The target is the leucine rich repeat variant protein from Bifidobacterium adolescentis.

Target sequence: MDWFTQVEALRRGGMPLADAVYSKERLVRAEAARHPDLTPRQERVLSRDPEPLVRALIAMRPGLDPDLADALSYDPDAHVLRAVAARLDLTDGQRARLARSEDAVVQSLIGRADAAAWLDGLPFAPEPAEGRKGLFR

Starting minibinder sequence: DEEDLRELEREEQEELRRVVREIKEVLKDNDDDEDVDRQIRKLWARYIMRTTLRRYRAAMRVERRRARRRRRRRDRRDDRRRDRRR

In silico complex, binder last:
């Protein structure tokens, strides 16, 4: 069964989710990462997936295990880091790690979060990259 | 393909410019710091959701085209094998 047929089967409930999580096809695993019924163990498996798209989709999940969000804040892939940076539940440690990223979108994302924290009386995370000024002009 | 990647990058840059404009409008209009933060984080979350899903859908299109090309190559090889065997 090809990957496209597997994705369609998963969407209509005709494929076991566990089979999709361990599929050899990266796009079947990506579809599993979007699935509402992932267990915490399946989320952990996919958070370590070799495909960055799969990890980014996991980082976008509401209610993701805080330990997984923390692990993903170390991710080498810019799109994964962007997904982490967009989370509403960032910790100070995660913000400090993201502040070291060279990715302009990540820097833009945490710049507003730092400014919002400043407006609420919280200190900025580590001194932000110069690109943050461009977002508030 | 490289063309698909360039188109994806253009779309992402366009979306980024749009979200930055929307954030600037929120900052102009609002004195409530909690409401400002909530609105801005929603705008960023929407941007990240849209661009990640675009990347996923683009990957699906590329993989469907690759599958069609592999089938055409296999069909040509099968035709050449049949011509030799007779």
């Amino acid at each position: 069964m090809d990957w496209f047929t597997q994705v369609e089967a998963l969407r209509r409930g005709g494929m076991p989710l566990a089979d999709a999580v361990y599929s050899k096809e990266r796009l079947v695993r990506a579809e599993a990462a979007r699935h509402p019924d992932l267990t915490p163990r399946q989320e952990r498996v996919l958070s370590r997936d070799p495909e960055p798209l799969v990890r980014a989709l996991i980082a976008m999940r509401p209610g993701l295990d805080p330990d997984l969000a923390d692990a993903l804040s170390y991710d080498p892939d810019a799109h994964v880091l962007r997904a982490v940076a967009a989370r509403l539940d960032l910790t100070d440690g995660q913000r400090a790690r993201l502040a070291r990223s060279e990715d302009a979108v990540v820097q833009s994302l945490i710049g507003r979060a730092d400014a919002a924290a400043w407006l609420d009386g919280l200190p900025f995370a580590p001194e932000p990259a110069e690109g943050r000024k461009g977002l508030f002009r | 393909d490289e063309e698909d990647l360039r188109e994806l990058e253009r779309e992402e840059q366009e979306e980024l410019r749009r979200v930055v404009r929307e954030i600037k409008e929120v900052l102009k209009d609002n004195d409530d710091d909690e409401d400002v933060d909530r609105q801005i984080r929603k705008l960023w979350a929407r941007y990240i959701m849209r661009t990640t899903l675009r990347r996923y859908r683009a990957a699906m299109r590329v993989e469907r085209r690759r599958a069609r090309r592999r089938r055409r190559r296999r069909d040509r090889r099968d035709d050449r094998r049949r011509d030799r065997r007779r």

All structures here are models, and every verdict on binding rests on a computed score for the interface, not on a measurement.

## Trial 1: Positions 44, 48 and 52

The starting binder, our first parent, receives Trp44 to Val, Ile48 to Lys and Thr52 to Ile. In its second helix, Trp44 rests on target Ser108 and Leu109, Ile48 on target Arg82, Ala83 and Ala86, and Thr52 on target Leu57 and Met60.

Predicted binding is far weaker, and the parent stays. The variant cannot be placed reliably. A lysine in a largely nonpolar patch beside an arginine is a plausible cause, though the swaps are not separated.

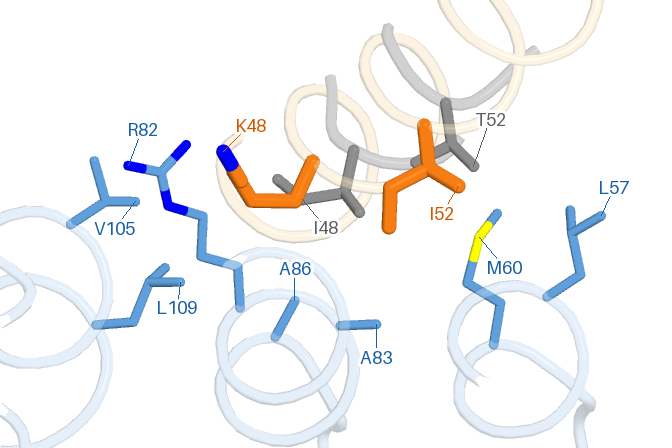
Ile48 to Lys and Thr52 to Ile near target Leu57, Met60, Arg82 and Ala86, with old side chains gray, new ones orange and target residues blue. The close-ups each come from a single predicted structure, whose polar contacts are dashed; the discussion ignores those that don't recur across predictions.

## Trial 2: Positions 55 and 60

The binder swaps are Arg55 to Met and Met60 to Phe. Arg55 lies against target His79, and Met60 against target Trp3, Phe4 and Leu27.

The variant ranks lower and is dropped. Met55 finds no lasting partner, while Phe60 keeps target Trp3 but trades Phe4 and Leu27 for Val7. The rigid ring may fit this hydrophobic patch poorly, or the lost histidine contact may matter.

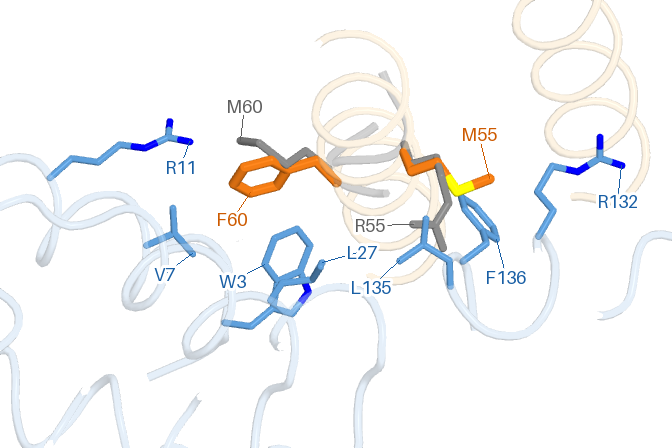
Met60 to Phe and Arg55 to Met, with the old binder laid onto the new pose, and target Trp3, Val7 and Leu27.

## Trial 3: Positions 33 and 37

Binder Asp33 to Pro accompanies Asp37 to Asn. Asp33 has no regular partner, and Asp37 only grazes target Arg112.

The score is essentially unchanged, so the parent remains. Neither new residue engages the target, which suggests that these aspartates contribute little.

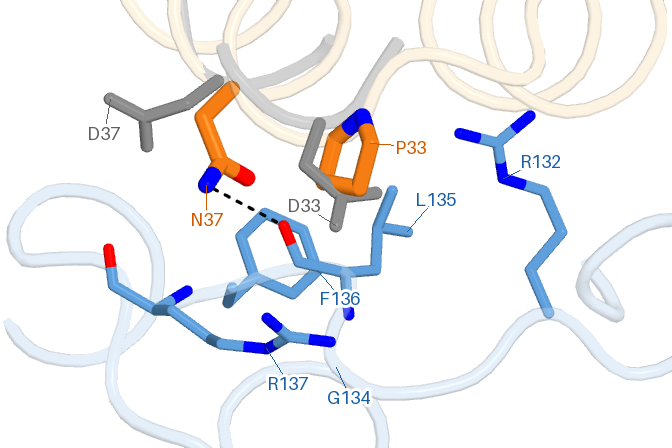
Asp37 to Asn and Asp33 to Pro, with the old binder laid onto the new pose, and target Arg132, Leu135 and Phe136.

## Trial 4: Positions 24 and 48

Next come Lys24 to Tyr, in the binder's first helix, and Ile48 to Leu. Lys24 makes no consistent contact, whereas Ile48 meets target Arg82, Ala83 and Ala86.

This pair is expected to reduce affinity sharply and is discarded. No dependable complex emerges. Leucine branches farther from the backbone than isoleucine and may fit less well, but Tyr24 could also be responsible.

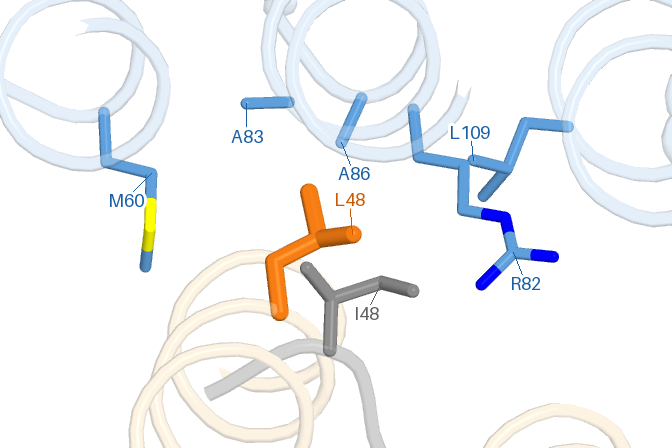
Ile48 to Leu beside target Arg82, Ala83 and Ala86.

## Trial 5: Positions 37, 60 and 67

The binder takes Asp37 to Phe, Met60 to Ile and Ala67 to Asp. Asp37 brushes target Arg112, Met60 covers target Trp3, Phe4 and Leu27, and Ala67 has no stable partner.

The variant is superior by the score and becomes the parent. In a shifted pose, Ile60 retains target Trp3 and Phe4, Asp67 hydrogen bonds to that tryptophan, and Phe37 remains unengaged. Binder Trp44 gains a hydrogen bond to target Ser108, while binder Glu63 loses its salt bridge to target Arg26. Pairing nonpolar packing with a hydrogen bond at target Trp3 may help, although credit belongs to the whole set.

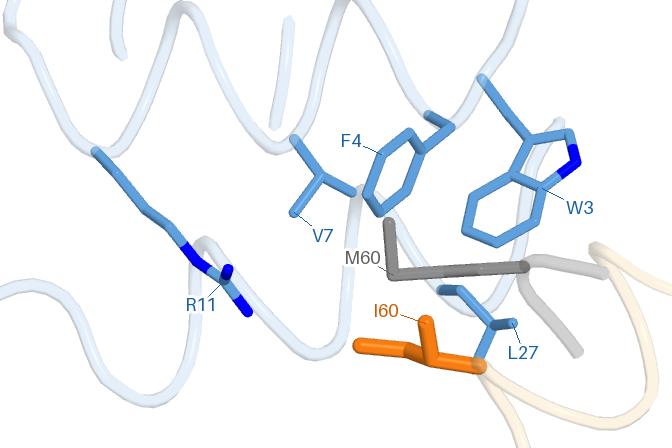
Met60 to Ile beside target Trp3, Phe4 and Leu27.

## Trial 6: Positions 9, 16 and 67

This trial combines binder Glu9 to Leu, Leu16 to Glu and Asp67 to Phe. Glu9 forms a salt bridge with target Arg132, Leu16 skims target Pro123, and Asp67 bonds to target Trp3.

The design ranks far lower, leaving the parent in place. Leu9 loses the salt bridge, Glu16 lies loosely by target Val105 and Leu122, and Phe67 moves to target Asp2. Binder Ile60 also leaves target Phe4. Removing polar links while bringing a charge near nonpolar residues probably explains the drop.

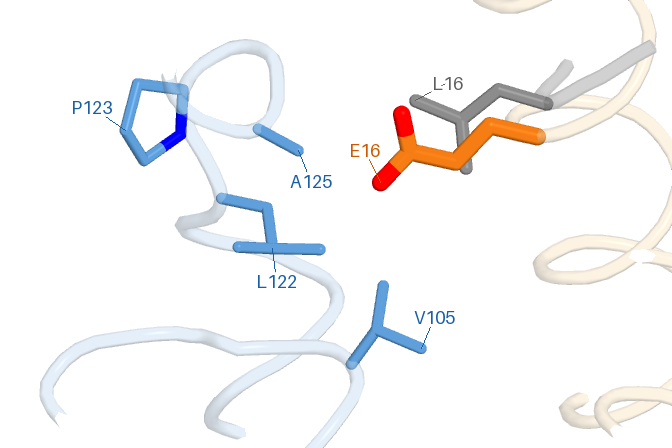
Leu16 to Glu near target Val105, Leu122 and Pro123.

## Trial 7: Positions 8, 48 and 53

Here the binder swaps are Leu8 to Ala, Ile48 to Leu and Leu53 to Gln. Leu8 lightly touches target Phe136, and Leu53 target Arg34 and Leu57. Ile48 nestles among target Arg82, Ala83, Ala86 and Leu109.

Predicted binding is weaker, and the swaps are set aside. Ala8 loses contact, Leu48 keeps only target Arg82, and Gln53 just reaches target Arg34. Thinner hydrophobic packing is a likely reason. Leu48 again appears in an inferior design, though never alone.

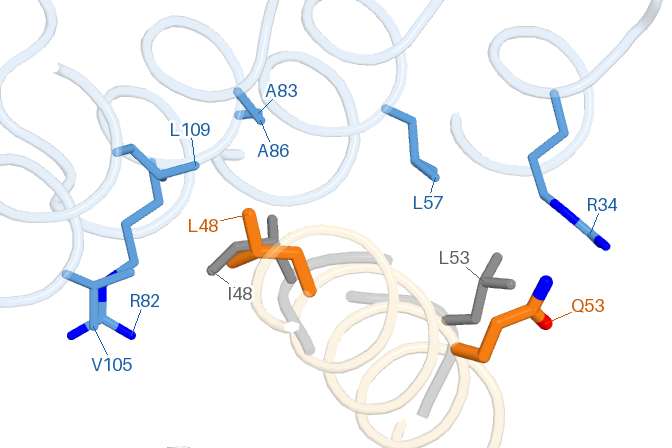
Ile48 to Leu and Leu53 to Gln near target Arg34, Leu57 and Arg82.

## Trial 8: Positions 44 and 56

Binder Trp44 to Leu is paired with Tyr56 to His. Trp44 covers target Val105, Ser108 and Leu109, hydrogen bonding to the serine. Tyr56 sits among target Leu27, Ala30, Glu31, Arg34 and Leu53, bonding to the glutamate.

The variant ranks about level with the parent, which is retained. Leu44 contacts target Ser108, Leu109 and Trp118. His56 exchanges target Leu27 for Leu57 and hydrogen bonds to target Arg34 instead. The smaller side chains seem to do comparable work.

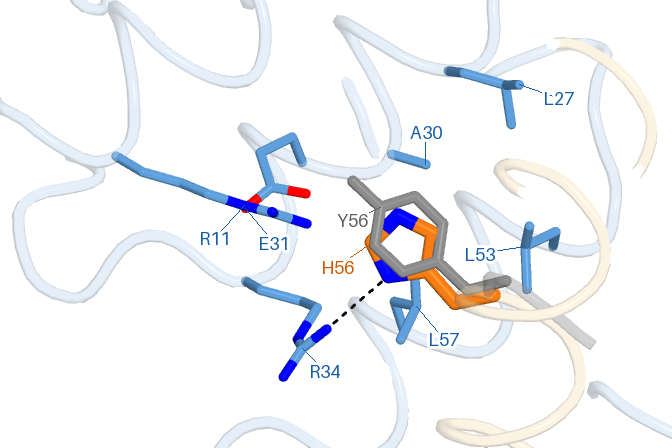
Tyr56 to His among target Ala30, Glu31, Arg34 and Leu53.

## Trial 9: Positions 56 and 57

Tyr56 to His now comes with Arg57 to Glu. Binder Tyr56 bonds to target Glu31, while binder Arg57 has no persistent contact.

Predicted binding hardly moves, and neither swap is kept. His56 again bonds to target Arg34. Glu57 forms salt bridges with target Arg11 and Arg34 but also approaches target Glu31, so repulsion may offset the attraction.

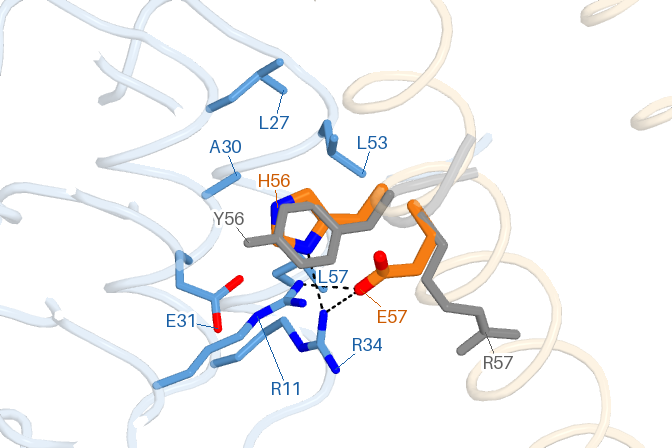
Tyr56 to His and Arg57 to Glu near target Arg11, Glu31 and Arg34.

## Trial 10: Positions 48 and 52

The swaps are Ile48 to Val and Thr52 to Ile. Binder Ile48 touches target Arg82, Ala83, Ala86 and Leu109, and binder Thr52 touches target Leu57 and Met60.

Together they are predicted to strengthen binding, giving a new parent. Val48 keeps only target Arg82, but Ile52 adds target Ala56. Binder Leu53 now reaches target Met60, and binder Phe37 target Gly111. Replacing threonine's hydroxyl with hydrocarbon plausibly suits this greasy surface, and the smaller valine may let the helix settle. Ile52 also appeared in trial 1, so its value probably depends on its companions.

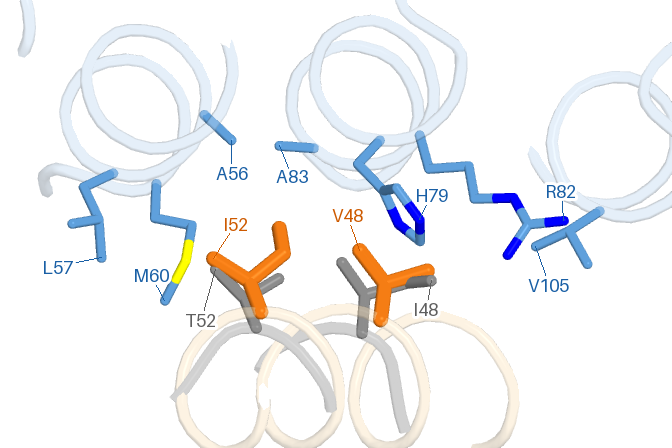
Thr52 to Ile and Ile48 to Val near target Ala56, Leu57, Met60 and Arg82.

## Trial 11: Positions 44 and 47

The binder receives Trp44 to Phe and Tyr47 to Glu. Trp44 now spans target Val105, Ser108, Leu109, Trp118 and Leu122, while Tyr47 grazes target Arg82.

The result is inferior by the score and is not adopted. Phe44 keeps all but target Leu122, and Glu47 forms no salt bridge with the arginine. These small contact losses do not clearly explain the decline.

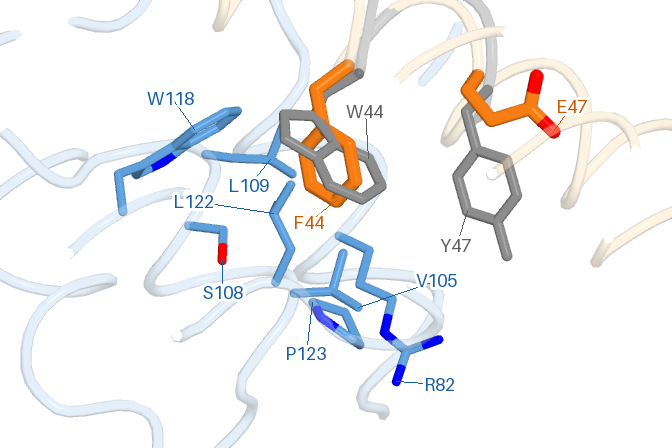
Trp44 to Phe and Tyr47 to Glu near target Arg82, Leu109, Trp118 and Leu122.

## Trial 12: Positions 27, 56 and 64

This binder carries Leu27 to Gln, Tyr56 to Arg and Arg64 to Leu. Leu27 brushes target Ala115 and Leu119, Tyr56 bonds to target Glu31 beside Arg34, and Arg64 lies across target Trp3 and Phe4.

Predicted binding is much weaker, so the parent stands. The pose shifts, and Gln27 hydrogen bonds to target Asp114. Arg56 forms a salt bridge with target Glu31 but sits close to target Arg11 and Arg34. Binder Leu64 and Ile60 both lose target Phe4. Charge repulsion and lost packing may both contribute.

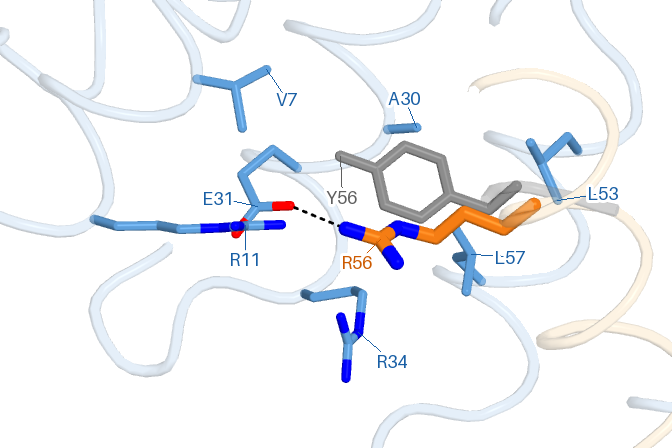
Tyr56 to Arg among target Arg11, Glu31 and Arg34.

## Trial 13: Positions 41 and 64

Arg41 to Ser is tested with Arg64 to Trp. Binder Arg41 hydrogen bonds to the target backbone at Ala85, Arg87 and Leu109, and binder Arg64 leans on target Trp3 and Phe4.

The pair is expected to reduce affinity and is left behind. Trp64 preserves its partners, but Ser41 merely skims target Leu109. Suspicion falls on the serine, which seems too short to replace arginine's backbone bonds.

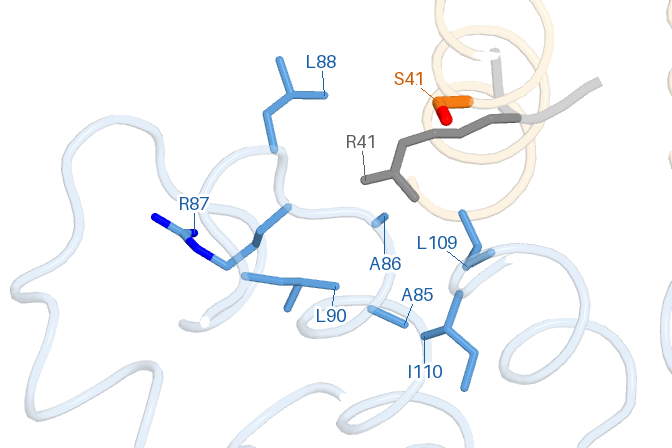
Arg41 to Ser near target Ala85, Arg87 and Leu109.

## Trial 14: Positions 37 and 48

The binder swaps are Phe37 to Pro and Val48 to Tyr. Phe37 rests against target Gly111, and Val48 against target Arg82.

By the score the variant is far inferior, and the parent is kept. Pro37 loses contact and Tyr48 gains no new partner. Binder Trp44 leaves target Val105, and binder Arg41 nears the like-charged target Arg95. The bulky tyrosine may crowd the interface, or proline may disturb the helix.

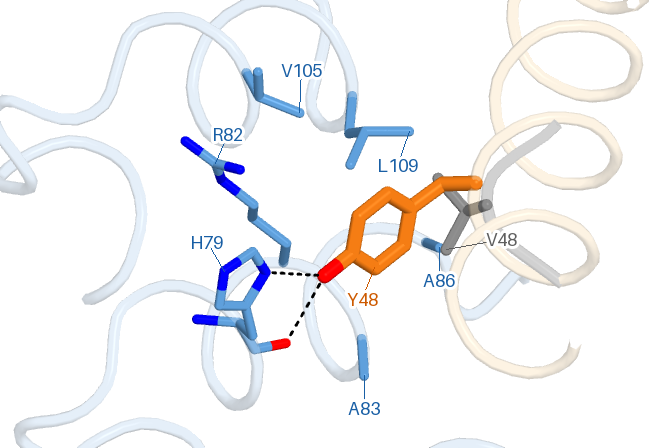
Val48 to Tyr near target Arg82, Ala83 and Ala86.

## Trial 15: Positions 44 and 56

Trp44 to Leu and Tyr56 to His return, now on a parent carrying Val48 and Ile52. Binder Trp44 spans target Val105, Ser108, Leu109, Trp118 and Leu122. Binder Tyr56 contacts target Ala30, Glu31, Arg34 and Leu53.

The variant ranks higher and takes over as parent. With a shift in pose, Leu44 keeps only target Ser108 and Leu109, while His56 adds target Leu57 and moves its hydrogen bond from target Glu31 to Arg34. This pair was neutral in trial 8, so its benefit depends on the swaps at 48 and 52. Perhaps together they seat the helix better.

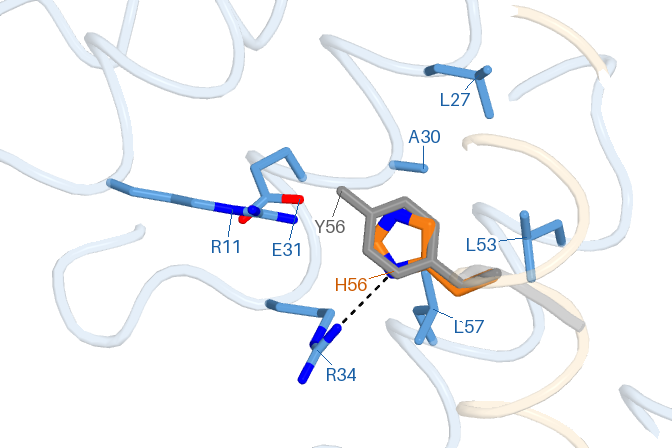
Tyr56 to His beside target Glu31, Arg34, Leu53 and Leu57.

## Trial 16: Positions 45 and 63

Binder Ala45 to Val joins Glu63 to Gln. Ala45 touches target Ala86, and Glu63 lies along target Trp3 and Leu27.

No appreciable change in affinity is predicted, and the parent remains. Both new residues keep the same partners, suggesting that position 63 serves through packing more than charge.

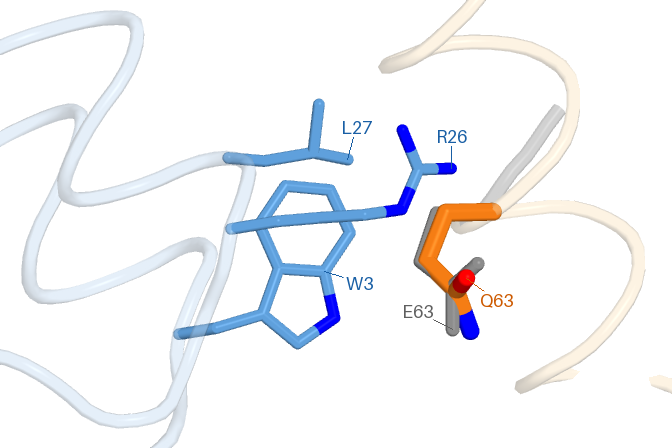
Glu63 to Gln near target Trp3, Arg26 and Leu27.

## What the predictions favor

The best design comes from trial 15 and ranks far above the start, with a confidently modelled interface. It carries Phe37, Leu44, Val48, Ile52, His56, Ile60 and Asp67.

Final sequence: DEEDLRELEREEQEELRRVVREIKEVLKDNDDDEDVFRQIRKLLARYVMRTILRRHRAAIRVERRRDRRRRRRRDRRDDRRRDRRR

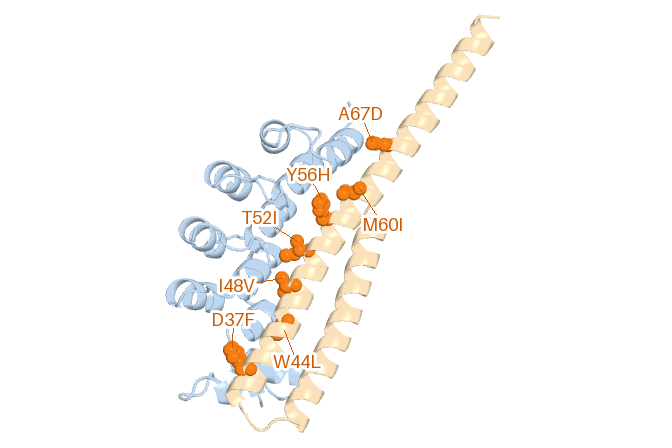
The whole final complex, with the target pale blue, the binder pale orange and side chains that differ from the start as orange spheres.

The predictions favor a binder whose second helix presents compact hydrophobic side chains: Leu44 against target Ser108 and Leu109, Val48 against target Arg82, Ile52 against target Ala56, Leu57 and Met60, and Ile60 against target Trp3 and Phe4. Binder Phe37 and Leu53 extend this packing.

Polar groups are favored where they find specific partners. These are binder Arg41 at the target backbone around Arg87, Arg55 at target His79, His56 at target Arg34, and Asp67 at target Trp3, where binder Arg64 also rests.

The lower-ranking designs caution against lysine, leucine or tyrosine at binder position 48, arginine at 56, a short side chain at 41, and loss of contact with target Phe4. Because every swap comes with others, these preferences are inferences, and they are best supported in the combination found here.